# Designing a minibinder against an Emticicia DUF4286 protein

How does a small helical protein cover a surface where oily and charged groups lie side by side? Burying a hydrophobic patch is usually favorable, but stripping water from a neighboring charge is costly unless it finds a partner. This site on a DUF4286 family protein from Emticicia mixes both kinds of group across strands, helices and loops.

Target sequence: MKKLALLLLIGFMAYQPSYAQKDAYVIMDIVKVKNGLWNEALYFFENNWKLYREDAIKQGIISSYKLLVNKADSVSNNIVLITEYPDSLSYRKSEENFRPILKKFRPNGPAYLNEKKRNDFMEIVVFNSYRVWTDDKEKRK

Starting binder sequence: DPYEAARAVRNFDVDDADPEELVEEFMEEVGSEEAIRLVLKGFMLIGALSVDGYDEAIEALDEYVS

A model of the two together, with the target as the first chain:
């Protein structure tokens, strides 16, 4: 009886990964590239935003990130920045958890490609949070 | 909605702003300490503020609301 109950408990716990994925918490920014300054914008995100997230993944602070680019036309001209946290608590602690990462890589502030600054090359037009409802991670592949 | 309020001010030029003046402008635009904290956190996480710049802005906000 005890061994059967333990096996059922272990099986139940192993089956729970899909519920953990439903609790994943996503922050999305959509950034419009201004003044045609694509090199400046991509440099900024690759050498700051992405740098921090590579280290954050190694520490389990975030689950994944994506940087998407749309240069299809002058209306589209945007970058989508996606950061996935394991849950909402992980996001609420993100300042605390990212602080040592920023101190390690950029103690004196962000790297820029040239003299252009953030307001020269980007405008944030969407900022929101989402709960993941479903994705292919439920398939373990 | 704190995310909508945060969007209203995420495009402010924080690089050259006096932290006390920045907080005053954010309070005029948004009127929400919670939303301003969300926006400052967002600036840091997107890579727009150093930890020192973030701490100065938070200190200015704490002073303003005290």
């Amino acid at each position: 009886m005890k061994k059967l109950a333990l096996l059922l408990l272990i099986g139940f716990m192993a089956y729970q990964p899909s519920y953990a994925q439903k609790d994943a918490y996503v922050i999305m920014d959509i950034v419009k590239v201004k003044n045609g300054l694509w090199n400046e914008a991509l440099y900024f995100f690759e050498n700051n935003w992405k740098l921090y997230r590579e280290d954050a993944i190694k520490q389990g602070i975030i689950s994944s990130y994506k940087l998407l680019v749309n240069k299809a036309d002058s209306v589209s001209n945007n970058i989508v920045l996606i950061t996935e946290y394991p849950d909402s608590l992980s996001y609420r602690k993100s300042e605390e958890n990212f602080r040592p990462i920023l101190k390690k890589f950029r103690p004196n502030g962000p790297a820029y490609l040239n003299e252009k600054k953030r307001n020269d090359f980007m405008e944030i037009v969407v900022f929101n949070s989402y709960r993941v409802w479903t994705d292919d991670k439920e398939k373990r592949k | 909605d704190p995310y909508e309020a945060a969007r209203a001010v995420r495009n402010f030029d924080v690089d050259d702003a006096d932290p006390e003046e920045l907080v005053e402008e954010f309070m005029e635009e948004v009127g929400s300490e919670e939303a301003i904290r969300l926006v400052l956190k967002g600036f840091m996480l997107i890579g727009a503020l150093s930890v020192d710049g973030y701490d100065e802005a938070i200190e200015a906000l704490d002073e303003y609301v005290s």

All structures and binding outcomes here are computed predictions, not measurements. Each variant is built on the best design so far and compared with it. Target residues are labelled as such, and all others belong to the binder.

## R10M and G42R

How is binding affected by R10M with G42R?

Result: Positively, in the prediction, and both mutations carry forward.

In helix 3, G42 has no lasting contact, whereas R42 forms a salt bridge with target D29 and lies against target F127. In helix 1, M10 covers target I124 and F127 as arginine does, but without a charge. Either change could account for the gain.

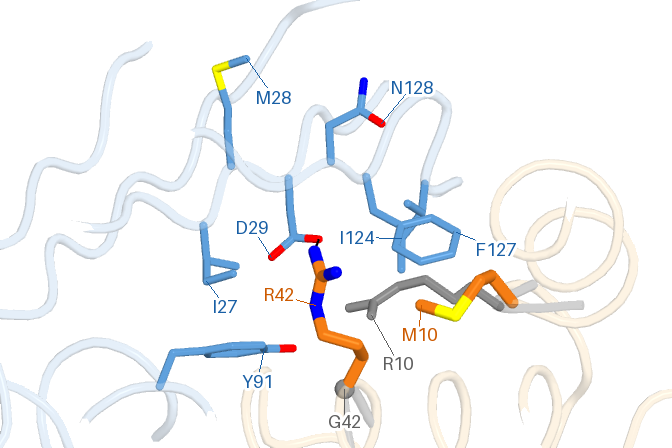
R10M and G42R near target D29, I124 and F127, with old side chains gray, new ones orange and target residues blue. Dashes in these pictures mark polar contacts in a single prediction; the discussion ignores those that don't recur across predictions.

## D13N and S50L

Would ordering D13N with S50L give a better binder?

Result: No, a far worse one is predicted.

Both loop positions go from grazing the target to pressing against it, N13 at target N119 and L50 at target N108 and G109. Meanwhile, I46 loses target F45 and L81. The bulky leucine may unseat the binder, though this pair alone cannot assign blame.

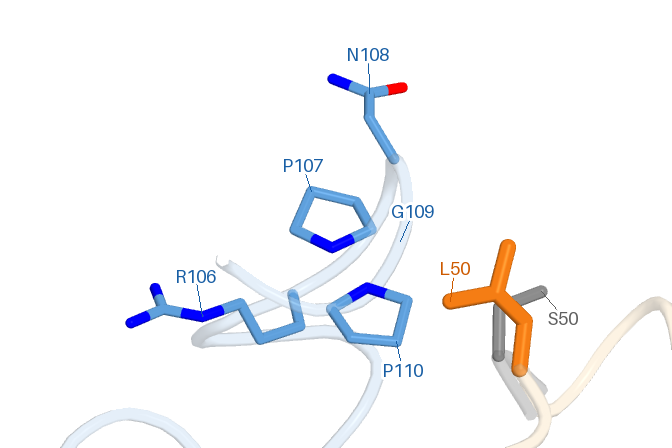
S50L beside the target loop from R106 to P110.

## M44L and S50L

What is the call on M44L with S50L: keep, cut or indifferent?

Result: Cut; predicted binding worsens greatly.

L44 in helix 3 retains methionine's contacts with target E95 and L102. L50 again meets target N108 and G109, and I46 again loses target F45 and L81. The repetition casts suspicion on S50L.

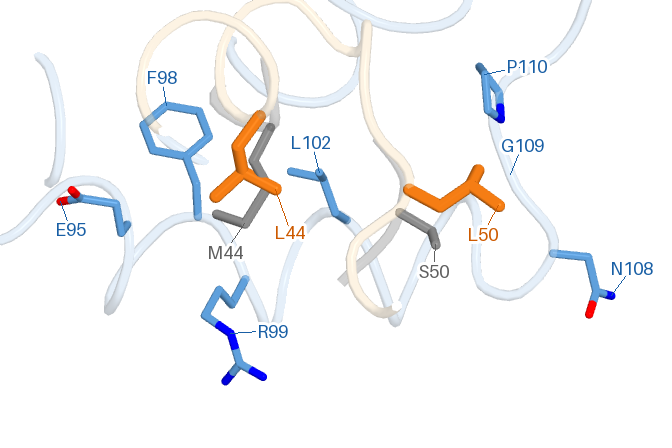
M44L and S50L with target E95, L102, N108 and G109.

## R7E and K41Y

If R7E and K41Y were the only differences, would binding remain the same?

Result: No, it is predicted to decrease.

Y41 in helix 3 preserves lysine's hydrogen bonds to the target Y91 backbone and target S94, and adds contact with target E95. E7 in helix 1 gives up arginine's light touch on target F127, which L38 also loses. Poorer coverage of that ring may contribute.

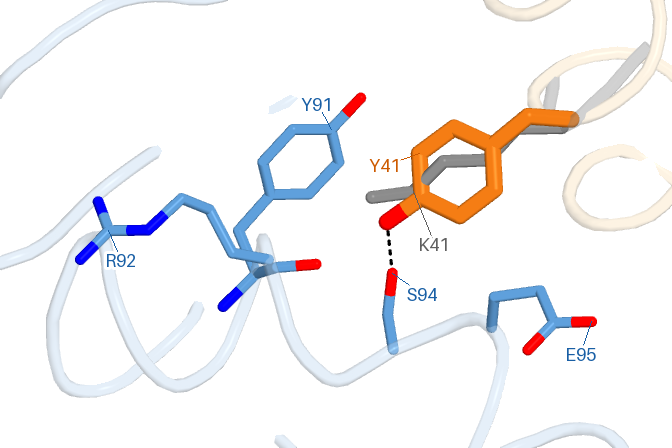
K41Y near target Y91, S94 and E95.

## F12Y and M44V

How do F12Y and M44V affect binding?

Result: Hardly at all in the prediction, so neither is adopted.

Y12 in helix 1 keeps the hydrogen bond to target R118, which uses the binder's backbone and needs no particular ring. The shorter V44 loses target E95 and only brushes target L102, so methionine's reach appears dispensable.

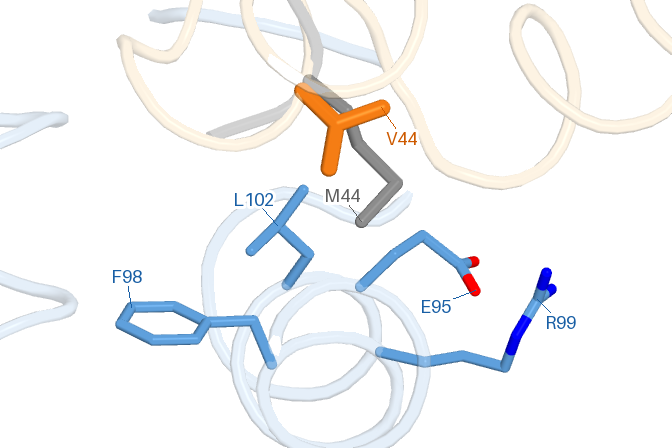
M44V near target E95 and L102.

## N11D and D52E

Would ordering N11D with D52E give a better binder?

Result: No, an equivalent one is predicted, and neither mutation is kept.

D11 in helix 1 trades contact with target E123 and a hydrogen bond to the target I124 backbone for a salt bridge with target K34. These effects may cancel. E52 in helix 4 loses only a glancing contact with target P107.

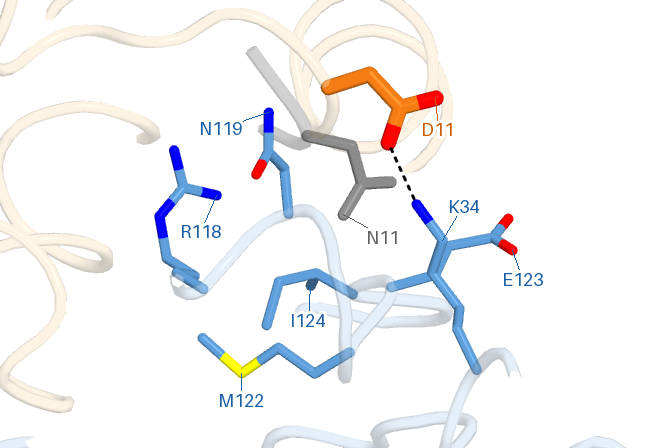
N11D among target K34, N119, E123 and I124.

## K41E and V51I

Keep, cut or indifferent: K41E with V51I?

Result: Cut; modelled binding worsens.

E41 loses the hydrogen bonds to target Y91 and S94, instead lying against target E95 and bonding to its backbone. Bringing two acids together may be costly. However, I51 in helix 4 also loses valine's contact with target L102, so the cause remains open.

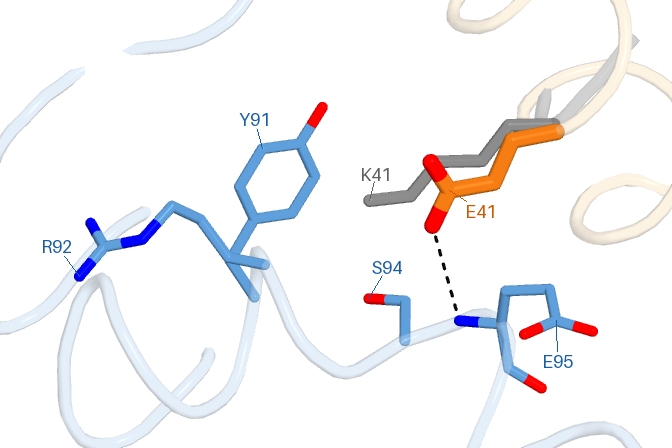
K41E near target Y91, S94 and E95.

## N11Q and K41H

With only N11Q and K41H changed, would binding remain the same?

Result: Yes, it is predicted to stay about level, and neither is adopted.

Q11 still meets target N119 and E123 but drops the bond to the target I124 backbone. H41 loses the bond to target Y91, yet still rests against it and bonds to target S94. Both replacements preserve part of the original role, which may suffice.

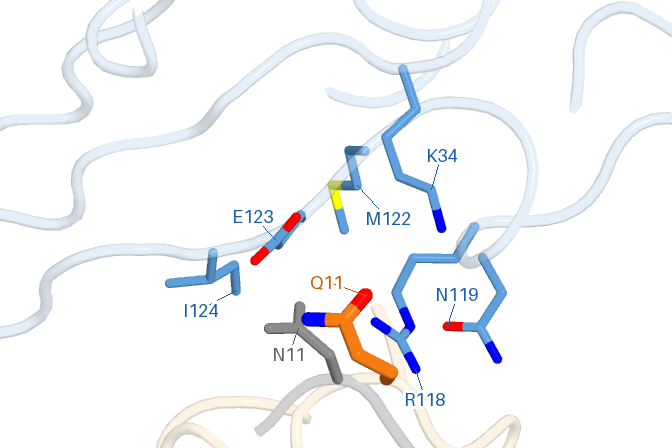
N11Q near target N119, E123 and I124.

## Y3R and L38F

How is binding affected by Y3R with L38F?

Result: It isn't, really, according to the prediction, so both are left behind.

R3 in helix 1 keeps tyrosine's contact with target F127 and hydrogen bond to target S129, losing target N128. F38 in helix 3 meets target F127 as leucine does, so an aromatic partner here offers no evident advantage.

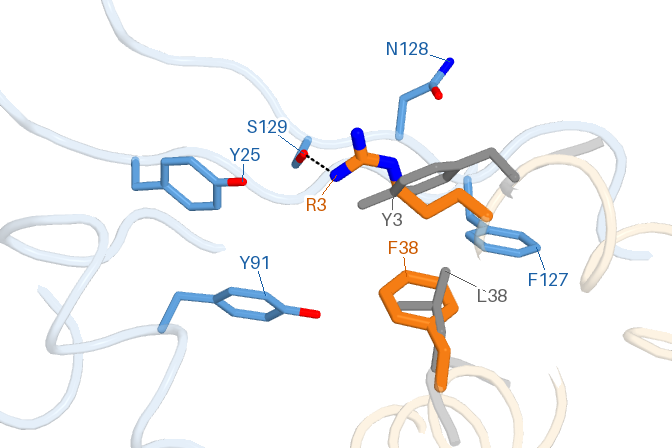
Y3R and L38F around target F127, N128 and S129.

## N11H and A48L

Would ordering N11H with A48L give a better binder?

Result: No, the expected binding is equivalent, and neither is kept.

In the loop, A48 touches target R118, while L48 also reaches target F44 and M122. But H11 loses target E123 and I124, and I46 exchanges target F45 and L81 for target F127. Losses elsewhere may offset the new hydrophobic contact.

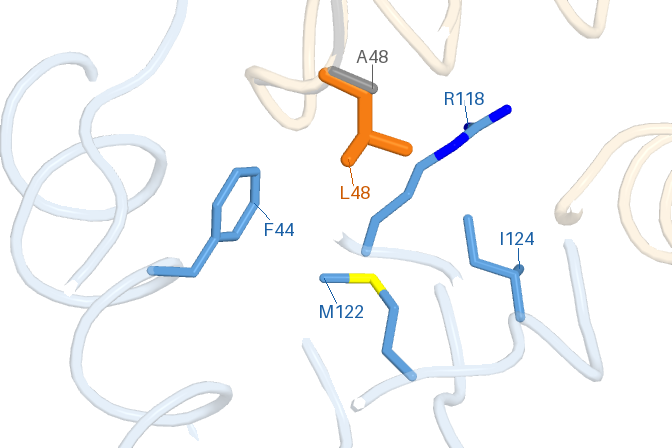
A48L near target F44, R118 and M122.

## F12K and V14S

What is the call on F12K with V14S: keep, cut or indifferent?

Result: Keep; predicted binding improves, and both join the best design so far.

K12 gives up the backbone bond to target R118 and only skims target N119. Loop residue S14 grazes both, where valine has no stable contact.

The benefit may be indirect. D15 gains a salt bridge with target R118, and R7 settles against target I124 and bonds to its backbone, while Y3 lets go of the target. Replacing these hydrophobic side chains may let helix 1 and its loop sit differently.

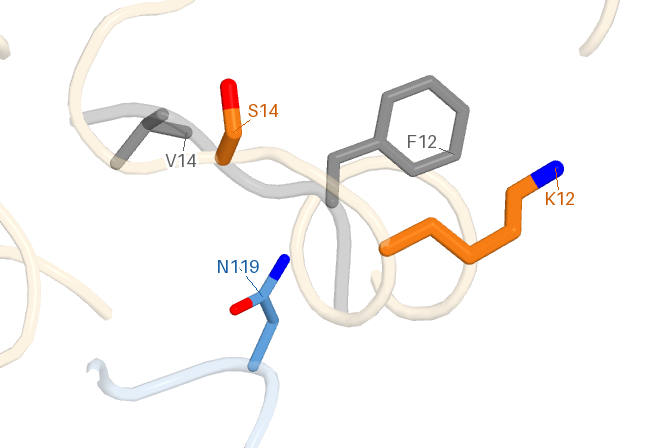
F12K and V14S near target N119.

## A8K and S50L

If A8K and S50L were the only differences, would binding remain the same?

Result: No, a decrease is predicted.

Position 8 in helix 1 makes no lasting contact with either side chain. L50 once more presses on target N108 and G109, where serine only skims the loop. S50L now accompanies a loss with three different partners, suggesting that this spot suits a small, polar residue.

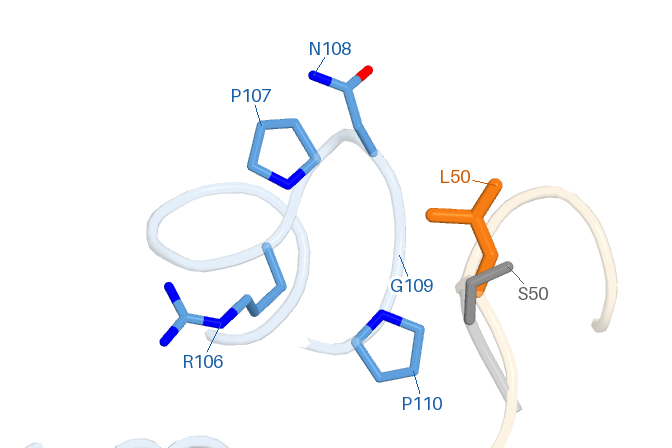
S50L beside target N108, G109 and P110.

## R42A and A57L

How do R42A and A57L affect binding?

Result: Very little in the prediction, and the design stays as it is.

A42 retains target F127 but loses the salt bridge to target D29, the contact with target I27 and the bond to the target N128 backbone. Position 57 in helix 4 stays off the interface. The contacts do not explain why these losses cost so little.

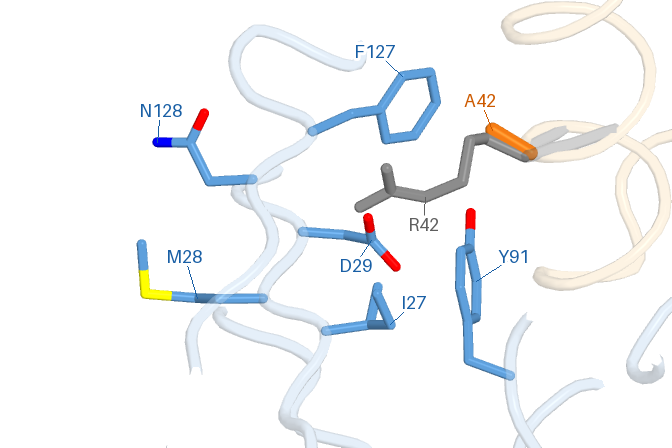
R42A near target I27, D29, F127 and N128.

## R42T and F43Y

Would ordering R42T with F43Y give a better binder?

Result: No, a comparable one is predicted, so neither carries forward.

T42 only brushes target D29, I124 and F127. Next to it, Y43 keeps target I124 and exchanges target F127 for target R118. A second variant thus tolerates losing the R42 salt bridge, which appears inessential.

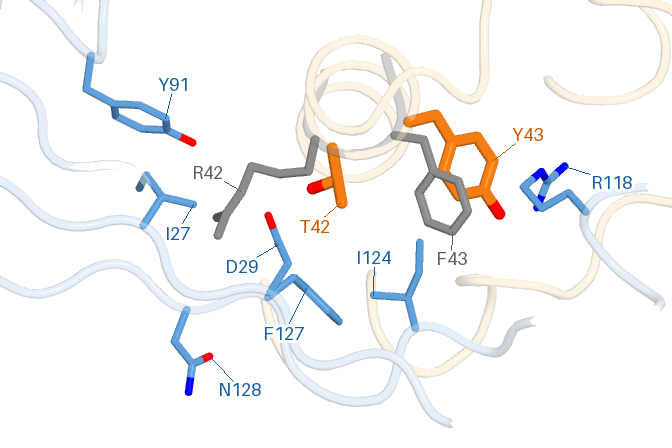
R42T and F43Y among target D29, R118, I124 and F127.

## M10R and K41R

Keep, cut or indifferent: M10R with K41R?

Result: Cut; computed binding is much weaker.

R10 leaves the backbone bond that M10 makes to target R118 and bonds to the backbone of target I124 and V125, while R7 loses those same partners. The arginines may compete for one strand. R41 also loses target Y91 and S94, keeping only target E95, so either mutation could be responsible.

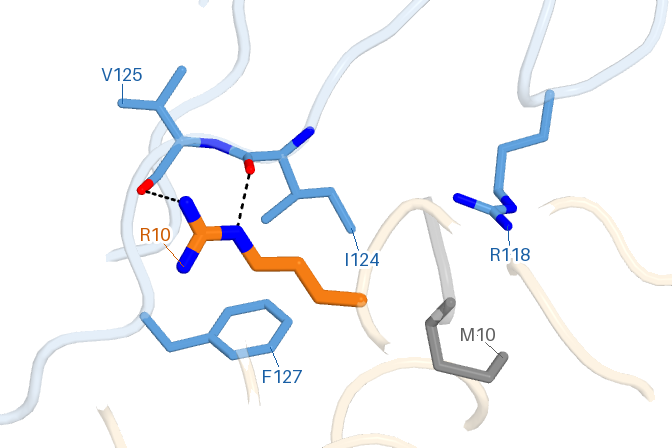
M10R near target R118, I124, V125 and F127.

## D13N and M44L

With only D13N and M44L changed, would binding remain the same?

Result: No, it is predicted to increase, and both mutations carry forward.

N13 replaces aspartate's salt bridge to target R118 with a hydrogen bond from its own backbone, and D15 gains packing against target Y112. Position 44 shifts from target E95 to target L102, a more natural neighbor for a hydrophobic group. Neither mutation can take sole credit, but their success together further implicates their earlier partner, S50L.

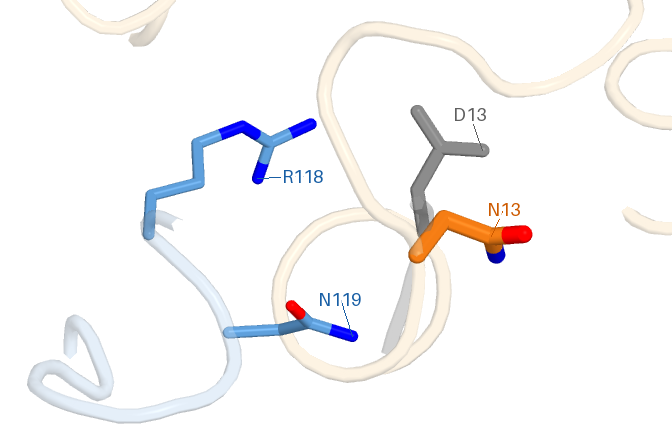
D13N beside target R118 and N119.

## N13F and E29T

How is binding affected by N13F with E29T?

Result: Not appreciably in the prediction, so neither is adopted.

F13 keeps the bond to target R118. Because the binder's backbone makes it, a very different side chain can plausibly serve. Position 29 in helix 2 has no stable contact before or after.

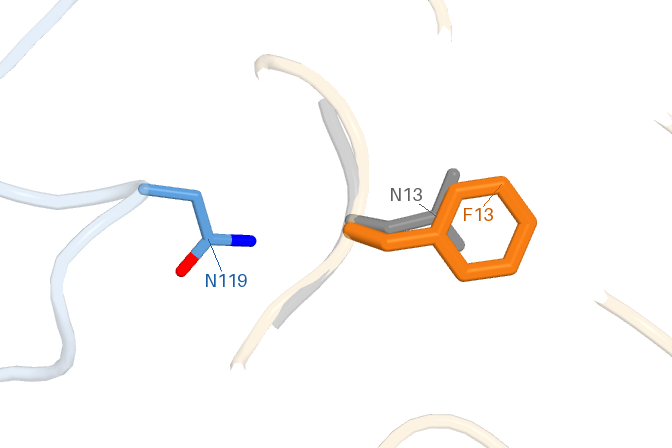
N13F beside target N119.

## K41N and V51I

Would ordering K41N with V51I give a better binder?

Result: No, an equivalent one is expected, and the design is unchanged.

N41 leaves target Y91 and hydrogen-bonds to target E95. I51 keeps valine's contacts with target R99, L102 and K103. This suggests that the acid causes the loss seen with K41E and V51I, although the surrounding design differs.

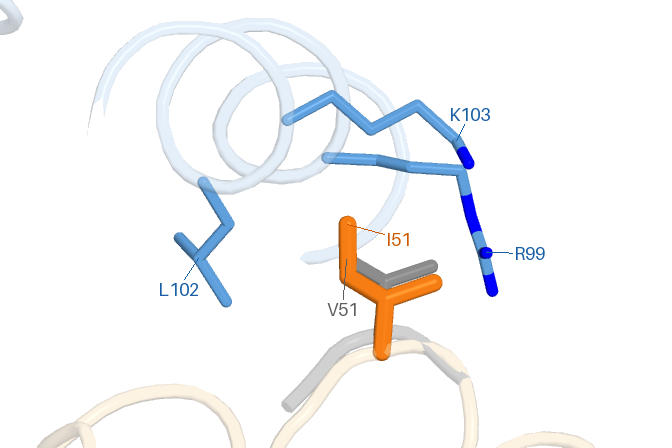
V51I against target R99, L102 and K103.

## Y54T and D55P

What is the call on Y54T with D55P: keep, cut or indifferent?

Result: Cut; predicted binding drops sharply.

In helix 4, T54 scarcely reaches target E95, against which tyrosine rests, and P55 loses aspartate's salt bridge with target R99. Proline also lacks the backbone hydrogen that helices use for bonding, so distortion may compound the lost contacts.

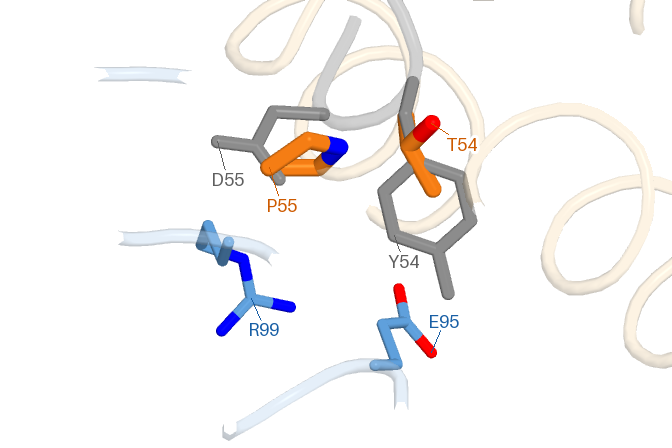
Y54T and D55P near target E95 and R99.

## The final design

The best design overall carries R10M, F12K, D13N, V14S, G42R and M44L. It is predicted to bind far better than the start, and its interface is modelled with confidence.

Final binder sequence: DPYEAARAVMNKNSDDADPEELVEEFMEEVGSEEAIRLVLKRFLLIGALSVDGYDEAIEALDEYVS

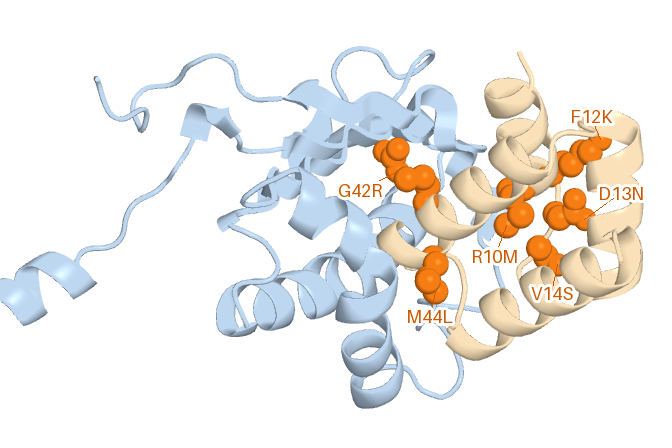
The final complex, with the target pale blue, the binder pale orange and side chains that differ from the start as orange spheres.

## What this target wants from a binder

The predictions favor a hydrophobic face on helix 3 with polar contacts around it. V39 and F43 cover target F127, F43 and I46 meet target I124, and L45 lies against target F98. Of these, V39, L45 and I46 are never varied, so their importance is inferred from structure alone. L44 and V51 supply aliphatic side chains for target L102, and isoleucine can also serve at 51.

Along the target strand, the favored arrangement has R7 bonding to the backbone of target I124 and V125, with uncharged methionine at 10. Positions 10, 12 and 13 engage target R118 and N119 through the binder's backbone, and polar residues at 12 and 14 are favored as a pair. Position 41 suits lysine and tolerates histidine or asparagine. Helix 4 does best retaining aromatic Y54 and acidic D55, opposite target E95 and R99. Positions 11 and 42 are permissive despite their convincing contacts.

The most consistent warning is against leucine in place of the small serine at 50. The predictions also disfavor the variants with glutamate at 41, proline at 55, R7E with K41Y, and M10R with K41R, although each was tested only within a pair.